Side-chain edits in an antibody Fv against NrdH-redoxin

The target was NrdH-redoxin, a small redox protein, from Verrucomicrobiota. The sequence used may represent one domain of it.

Target sequence: MPDRTLKIRLFTKSYCGWCHEAIDWLESKGLTFDNLEVISDSSAMQELRDLTGRDMTPSIDVNGEILADFGVDELETWWKSKGFDKAI

The binder was an antibody Fv with these starting heavy and light chains: VH: QVQLVQSGAEVKKPGASVKVSCKGSGYNFTKADIHWVRQAPGQRLEWIGEIYPKLGYTYYNQKFKGRVTLTVDISASTAYMELSSLRSEDTAVYYCARNEITRYDPLILDVWGQGTLVTVSS VL: DVVMTQSPLSLPVTPGEPASISCRSSQSLLLSNGTNYLNWYLQKPGQSPQLLIYGASNRFSGVPDRFSGSGSGTDFTLKISRVEAEDVGVYYCMQVLQPPATFGQGTKVEIK

A model of the two together, with the target as the first chain:
Amino acid sequence: MPDRTLKIRLFTKSYCGWCHEAIDWLESKGLTFDNLEVISDSSAMQELRDLTGRDMTPSIDVNGEILADFGVDELETWWKSKGFDKAI
Amino acid sequence: QVQLVQSGAEVKKPGASVKVSCKGSGYNFTKADIHWVRQAPGQRLEWIGEIYPKLGYTYYNQKFKGRVTLTVDISASTAYMELSSLRSEDTAVYYCARNEITRYDPLILDVWGQGTLVTVSS
Amino acid sequence: DVVMTQSPLSLPVTPGEPASISCRSSQSLLLSNGTNYLNWYLQKPGQSPQLLIYGASNRFSGVPDRFSGSGSGTDFTLKISRVEAEDVGVYYCMQVLQPPATFGQGTKVEIK
């Protein structure tokens, strides 16, 4: 059976307006996620660099699929392209 | 013209609460964070907290957590700061300031309210 | 909290002369993305703070080119190439990397 659970990790930074918009978007969809704040957590920062090659926020990991350095419009397009809008 | 207009000066006794309003105009209120900053007489500026109006998401300076509450009324384009259990050291000018949500990184407080003097006297 | 330390705290100047204000942070404000999370504000007498410089070196819109910012990591400088009478007030550096955001003590620039 395909996995119906989305495992979402959002890499964020304090004082990041686009991070707030990403959080708003995820919450508006009723989605739960891990917020990995990279300024206070050096291992989260290292993981962001390992996954994306840079330290740009927001970046998101959904079931191992990565979108780096995004705005909400880009997130929405990518979300649909991966079929995540059909995972309930 | 982007503006933040704050409520008038307040005089309070120790132990009371104060609620300062900050009305935004000239921009989309939900496309910016509102930050609160205070300045006691002769002292440096001090960051109190922020609120993202669309969801009411808040982050507080731990120094004030438990005494400060930030709220918004989106339909009125107004942010509020309530500070409780007032002490004489809370006497200060309280400012609201806007961080427009853009590609700007770092944080930019580009528009400030005129300030609200809160005096706590016993 | 990140401690921000300014020097000098008082800076009397003659109009037309340069001015320089130092700001030091207790920890680095530079991320590997190349951004320094340090801003400069001016509070003129009786007014709210106004933004001058963001990201250590970027002039905000409408700020005269006599203002410049430099430095990186823990050491930052604001320079005014030729001070004008309208430049009097208190200058603050502000770190915006690590919550809570924190300000320096301020540098009062005044005409002597």

The site included a target loop running from Lys13 through Ser14 and Tyr15 to Cys16, and the following helix, bearing Gly17, Trp18, His20, Glu21, Ile23 and Asp24. Other loops contributed residues such as Ile39, Asp55 and Met56. The heavy chain covered the helix, the light chain reached these other loops, and both met at Tyr15.

Binder residues are labelled heavy or light throughout, and unlabelled residues belong to the target. Numbering is sequential along each chain and follows no antibody scheme. Each candidate was compared with the baseline, the best design up to that point. All structures and outcomes are predictions from models, and none was tested by experiment.

1. The first candidate changed light Asn33 to Asp in CDR-L1, where the asparagine made a backbone hydrogen bond with Asp55 and lay against Met56. The edit was computed to be favorable and entered the baseline. The aspartate kept the Met56 contact but lost the hydrogen bond and brought a like charge near Asp55. Elsewhere, heavy Arg103 gained a salt bridge with Asp69, while hydrogen bonds formed from heavy Asp105 to Thr57 and from light Tyr37 to Lys13. These gains may have outweighed the local cost.

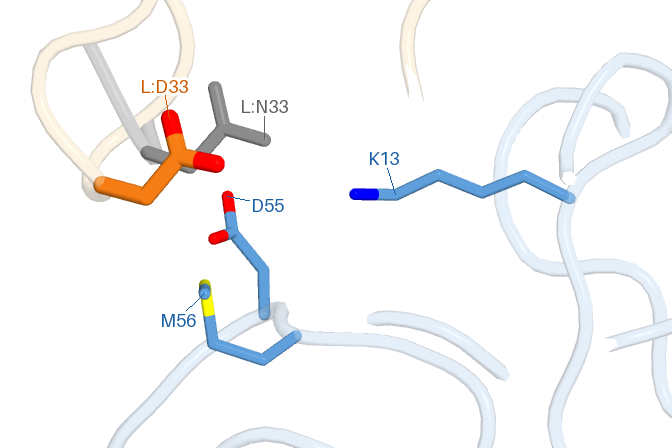
Light Asn33 to Asp is shown with the old side chain in gray, the new one in orange, and target Lys13, Asp55 and Met56 in blue. Throughout, dashed lines are the polar contacts of just the one model drawn; only those that persist from model to model count as bonds in the text.

2. In CDR-H2, the edit of heavy Glu50 to Arg reversed the charge of a residue resting against Tyr15. It was computed to be unfavorable. The arginine contacted His20 and formed hydrogen bonds to it and to the Ser14 backbone, but it left Tyr15, and light Tyr37 lost its bond to Lys13. The new bonds apparently did not repay those losses.

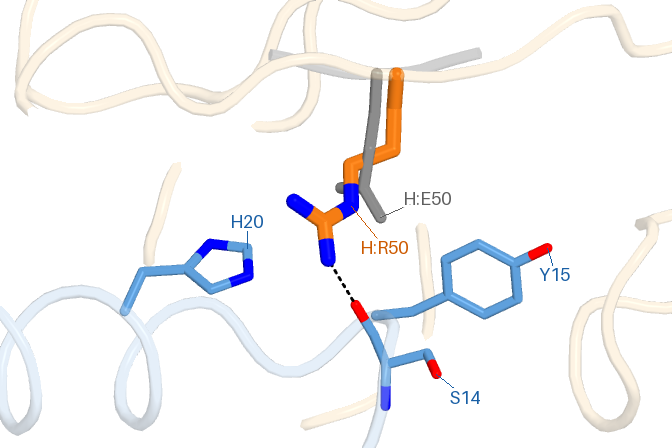
Heavy Glu50 to Arg is shown with target Ser14, Tyr15 and His20.

3. Changing heavy Ile101 to Val removed one carbon from a CDR-H3 side chain that covered Gly17, Trp18 and Glu21. This candidate was computed to be strongly unfavorable. Valine reached the same residues, and light Asp33 gained a backbone hydrogen bond with Asp55, but heavy Asp105 lost its contact with Cys16 and its bond to Thr57. The fuller isoleucine may have held the loop where heavy Asp105 could reach those partners.

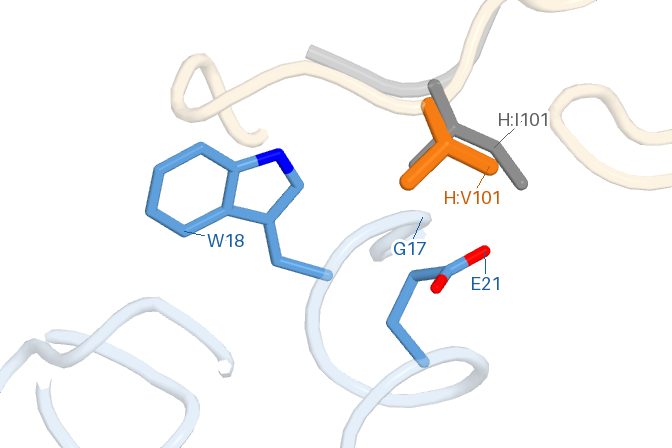
Heavy Ile101 to Val is shown beside target Gly17, Trp18 and Glu21.

4. The edit of heavy Tyr57 to Ile replaced a CDR-H2 ring that leaned on His20. Its computed effect was about neutral, so the baseline kept tyrosine. Isoleucine only grazed Ile23, which suggested that the ring's contact with His20 brought little net benefit.

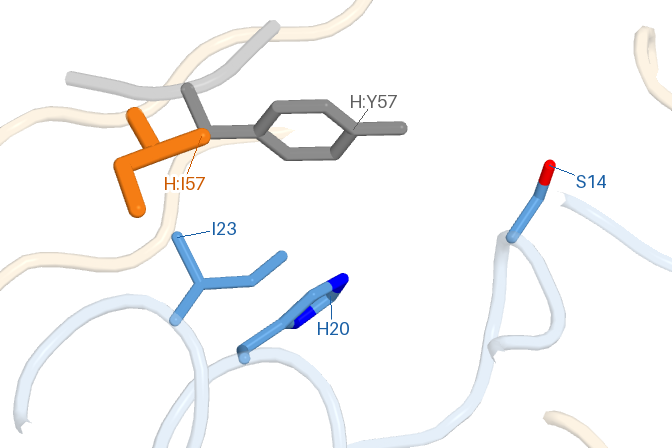
Heavy Tyr57 to Ile is shown with target Ser14, His20 and Ile23.

5. In CDR-L1, light Leu31 to His altered a side chain that sat against Asp55 in the baseline. The change was computed to be strongly unfavorable. The complex could not be modelled reliably, so no new contacts could be assigned. A rigid, polar ring may have fitted poorly in the space that leucine filled.

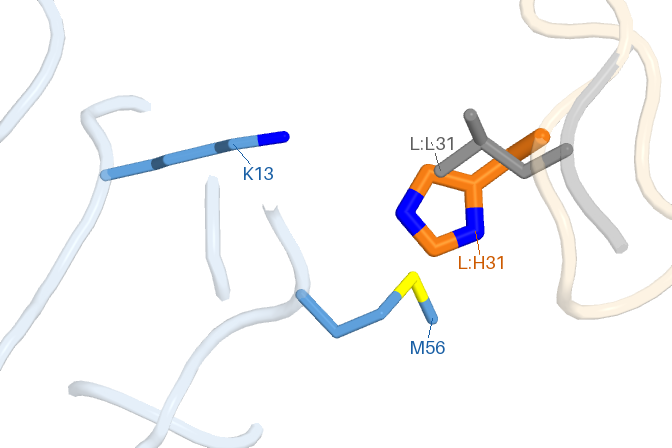
Light Leu31 to His is shown near target Lys13 and Met56, with the old binder laid onto the new pose.

6. Heavy Asn99 to Glu lengthened a CDR-H3 residue that only brushed Tyr15, and gave it a negative charge. This was computed to be highly unfavorable, and the binder's placement became uncertain. One possible cause was the cost of burying a charge beside the target's ring, since a residue with little direct contact can still occupy a confined space.

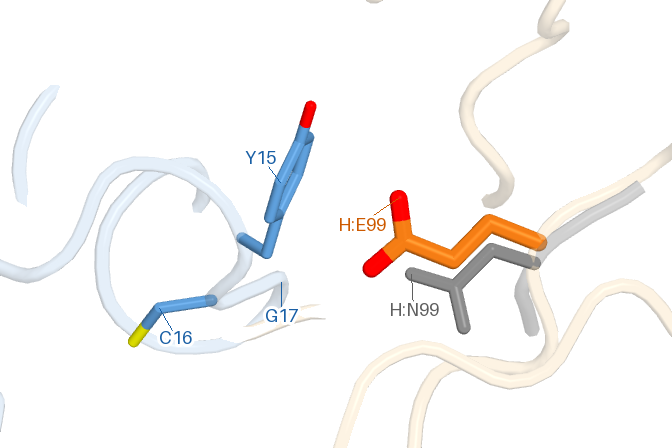
Heavy Asn99 to Glu is shown with target Tyr15, Cys16 and Gly17.

7. Light Ala101 to Glu changed a CDR-L3 residue that nestled against Tyr15 and made a backbone hydrogen bond with it. The candidate was computed to be strongly unfavorable. No dependable arrangement of the complex emerged, but a position suited to a methyl group plausibly lacked room for a long, charged side chain.

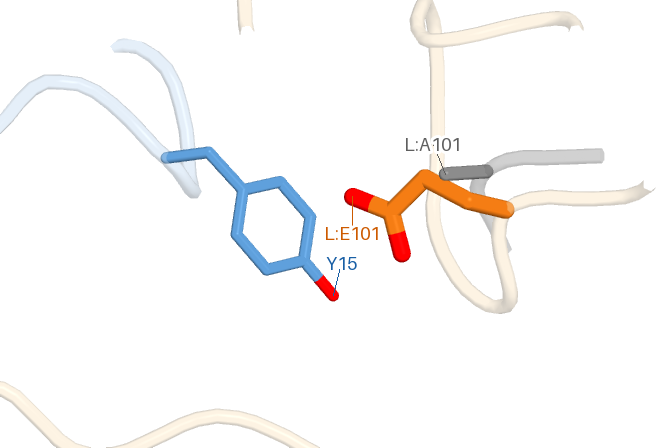
Light Ala101 to Glu is shown beside target Tyr15.

8. Also in CDR-L3, light Leu97 to Trp enlarged a side chain in hydrophobic contact with Ile39. The edit was computed to be unfavorable by a wide margin, and the resulting structure was too uncertain to interpret. Both side chains are hydrophobic, so the bulk and shape of the indole ring were the likelier problem.

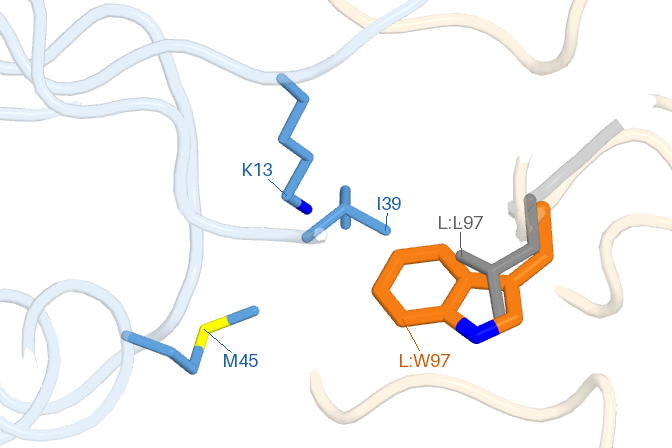
Light Leu97 to Trp is shown with target Lys13, Ile39 and Met45.

9. Heavy Tyr57 to Leu placed another aliphatic residue at the CDR-H2 position where tyrosine met His20. It was computed to be strongly favorable and was carried into the baseline. Leucine touched His20 and Ile23 only lightly, but nearby heavy Tyr59 now settled against His20. Because isoleucine had made little difference, removing the ring did not explain the gain alone. Leucine branches farther from the backbone, and that shape may have let its neighbour approach the helix.

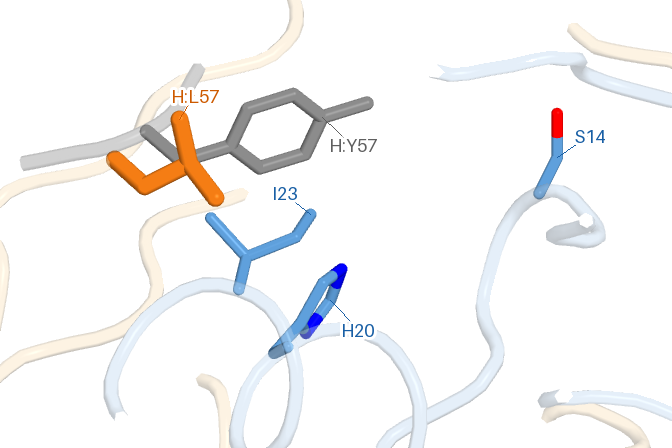
Heavy Tyr57 to Leu is shown with target Ser14, His20 and Ile23.

10. The edit of light Pro99 to Tyr replaced a CDR-L3 proline lying against Ser14 and Tyr15. The result was computed to be unfavorable. Tyrosine kept both contacts and added a hydrogen bond to the Tyr15 backbone, yet heavy Asp105 parted from Cys16 and Thr57. Exchanging a compact, rigid residue for a large one may have shifted how the Fv sat on the target.

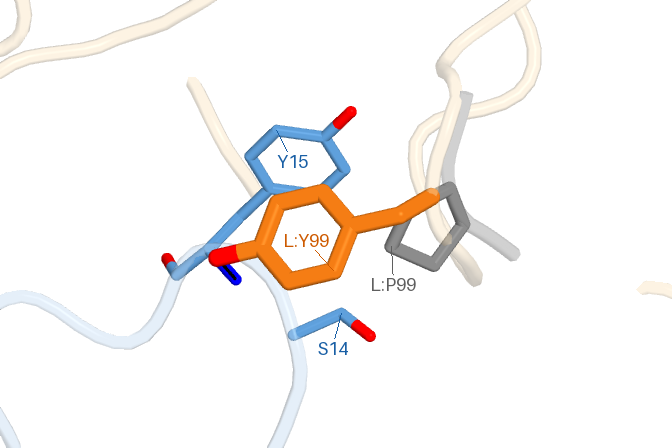
Light Pro99 to Tyr is shown beside target Ser14 and Tyr15.

11. Heavy Arg103 to Lys preserved the charge of a CDR-H3 residue that lay along Trp18 and formed a salt bridge with Asp69. It was computed to be roughly neutral, and arginine stayed. Lysine retained the Trp18 contact without the salt bridge, suggesting that this ion pair contributed little.

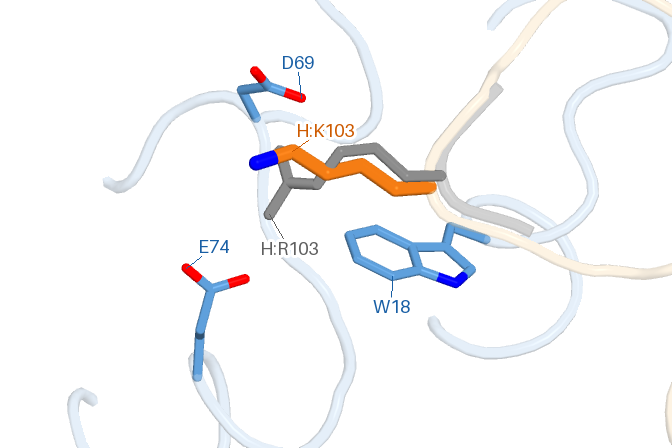
Heavy Arg103 to Lys is shown with target Trp18, Asp69 and Glu74.

12. In the same loop, heavy Asp105 to Asn removed the charge from a residue that contacted Cys16 and hydrogen-bonded to Thr57. This edit was computed to be strongly unfavorable. Asparagine still met Cys16, but its hydrogen bond went to the Thr57 backbone, and heavy Tyr59 lost contact with His20. Since the two side chains are similar in size, the carboxylate probably mattered, both as a hydrogen-bond acceptor and as a charge near Lys13.

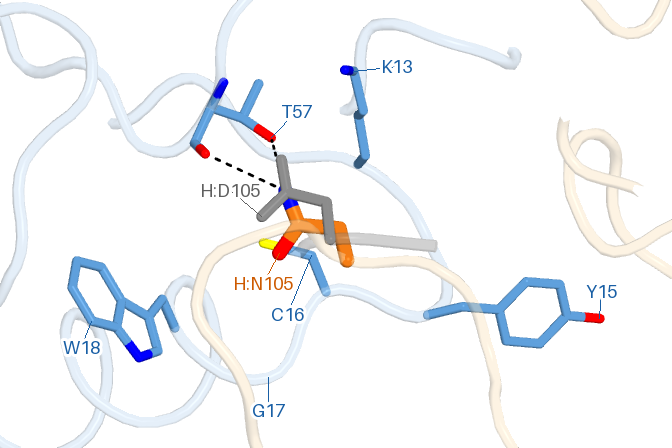
Heavy Asp105 to Asn is shown among target Lys13, Tyr15, Cys16, Gly17, Trp18 and Thr57.

13. Heavy Leu55 to Ala shortened a CDR-H2 side chain resting on Ile23 and Asp24. The candidate was computed to be favorable and became the baseline. Alanine touched only Asp24, and heavy Lys54 lost its close packing with that residue while keeping their salt bridge. The contacts did not explain the gain, although a large nonpolar group may have been poorly suited to the acidic surface.

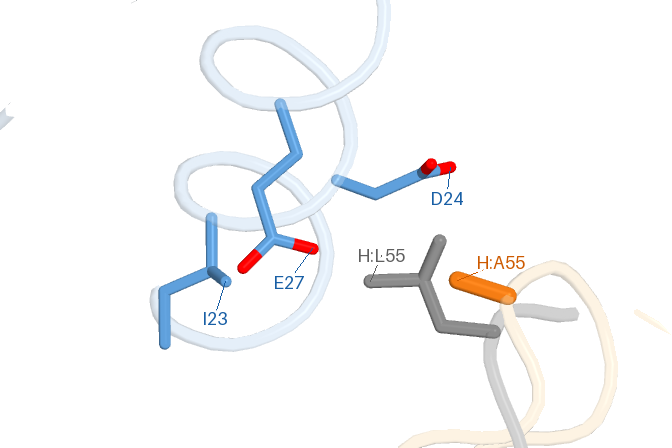
Heavy Leu55 to Ala is shown with target Ile23, Asp24 and Glu27.

14. In CDR-H1, heavy Asp33 to Leu put a nonpolar residue in place of one that hydrogen-bonded to His20. The change was computed to be highly unfavorable. Leucine lay against His20, which now bonded to heavy Glu50. Meanwhile, heavy Glu50 left Tyr15, heavy Leu57 lost contact with His20, and the salt bridge between heavy Lys31 and Glu21 broke. Depriving the histidine of its polar partner seemed to unsettle the surrounding network.

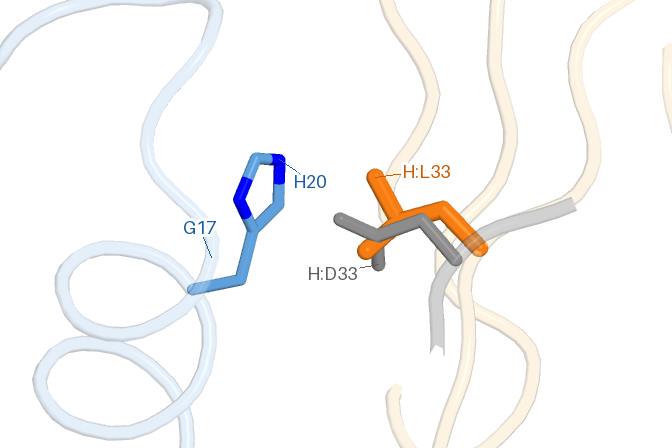
Heavy Asp33 to Leu is shown beside target Gly17 and His20.

15. Heavy Thr102 to Trp introduced a large ring at a CDR-H3 position that made a backbone hydrogen bond with Trp18. It was computed to be unfavorable. The new residue lost that bond and scarcely reached Trp18, while heavy Asp105 lost its contacts with Cys16 and Thr57. The added bulk probably displaced the loop without supplying useful packing.

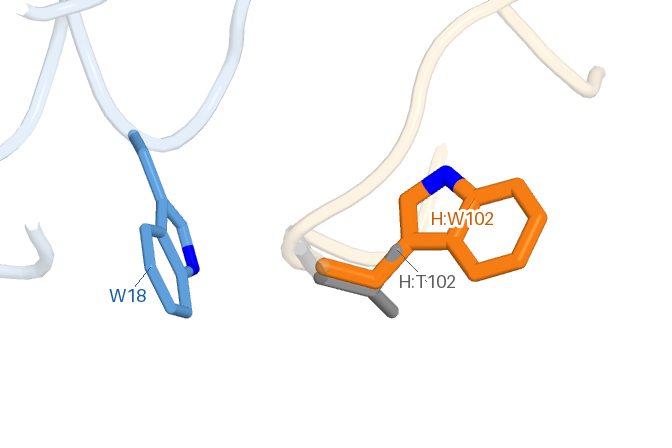
Heavy Thr102 to Trp is shown with target Trp18.

16. Heavy Thr102 to Asp placed a small, charged residue at the same position, where threonine had the backbone bond with Trp18. This too was computed to be unfavorable. The bond survived, but heavy Asp105 lost its bond to Thr57, light Leu31 drew away from Asp55, and light Asp33 from Met56. Both replacements thus disturbed heavy Asp105, suggesting that threonine helped maintain the shape of the loop.

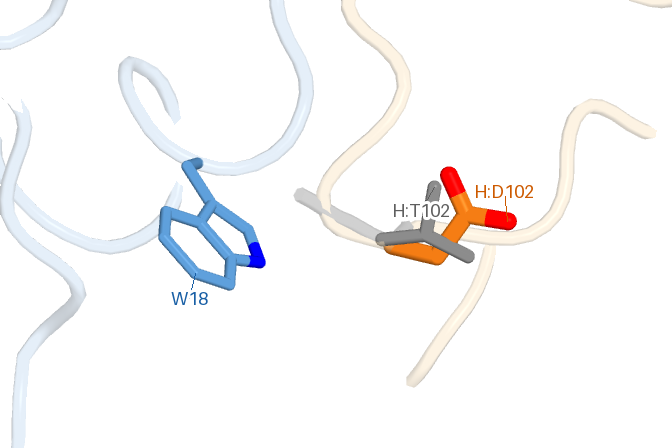
Heavy Thr102 to Asp is shown with target Trp18.

17. Light Asp33 to Glu extended the CDR-L1 acid that touched Met56 and lay near the like charge of Asp55. The edit was computed to make essentially no difference, and aspartate was retained. Glutamate contacted both target residues but remained close to the negative charge, so the extra reach apparently offered no net advantage.

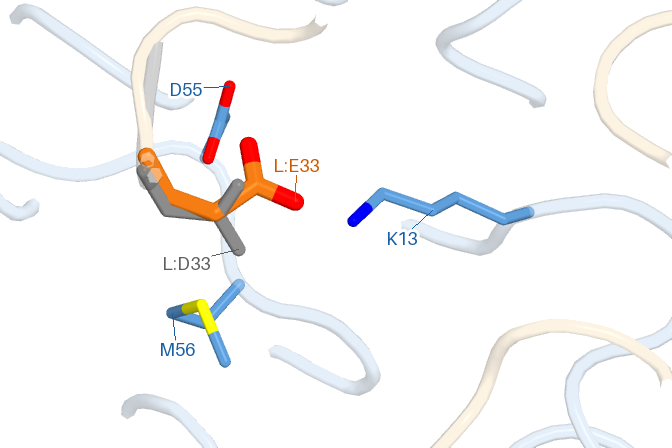
Light Asp33 to Glu is shown with target Lys13, Asp55 and Met56.

The best design of the series combined light Asn33 to Asp, heavy Tyr57 to Leu and heavy Leu55 to Ala. It was computed to be far more favorable than the starting design, and its interface was predicted with confidence.

Final sequences: VH: QVQLVQSGAEVKKPGASVKVSCKGSGYNFTKADIHWVRQAPGQRLEWIGEIYPKAGLTYYNQKFKGRVTLTVDISASTAYMELSSLRSEDTAVYYCARNEITRYDPLILDVWGQGTLVTVSS VL: DVVMTQSPLSLPVTPGEPASISCRSSQSLLLSDGTNYLNWYLQKPGQSPQLLIYGASNRFSGVPDRFSGSGSGTDFTLKISRVEAEDVGVYYCMQVLQPPATFGQGTKVEIK

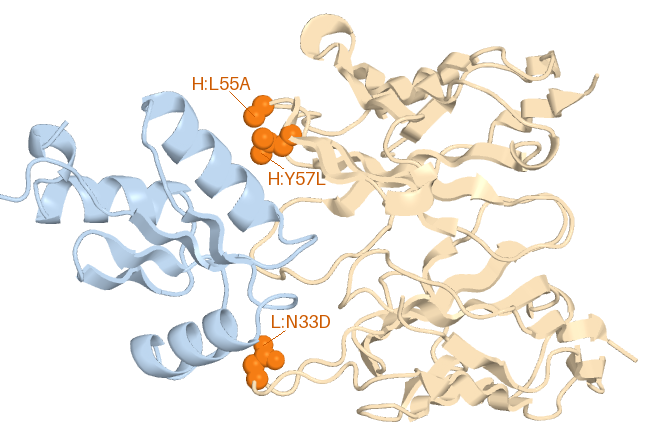
The whole final complex is shown with the target in pale blue, the binder in pale orange, and the side chains that differ from the start as orange spheres.

For this target, the predictions favored a close enclosure of Tyr15, formed by heavy His35, heavy Trp47, heavy Glu50 and heavy Leu107 with the compact light Pro99 and light Ala101. Nearby, light Leu31 and light Leu97 supplied medium-sized aliphatic contacts to Ile39. Either acid served at light position 33 beside Met56, despite the neighbouring Asp55.

Along the helix, the predictions favored a polar partner for His20 at heavy Asp33, leucine at heavy position 57 with heavy Tyr59 alongside, and a small residue at heavy position 55. Heavy Lys31 and heavy Lys54 paired with Glu21 and Asp24, although neither lysine was varied. In CDR-H3, the preference was for the full bulk of heavy Ile101, the small, neutral heavy Thr102, and the carboxylate of heavy Asp105 between Lys13 and Thr57. Heavy position 103 accepted arginine or lysine against Trp18.

The predictions argued against new or reversed charges around Tyr15, aromatic replacements for the light-chain leucines, light Pro99 or heavy Thr102, and removal of the charge at heavy Asp33 or heavy Asp105. Every candidate seen to lose the bond between heavy Asp105 and Thr57 was computed to be unfavorable, even when it gained a hydrogen bond elsewhere.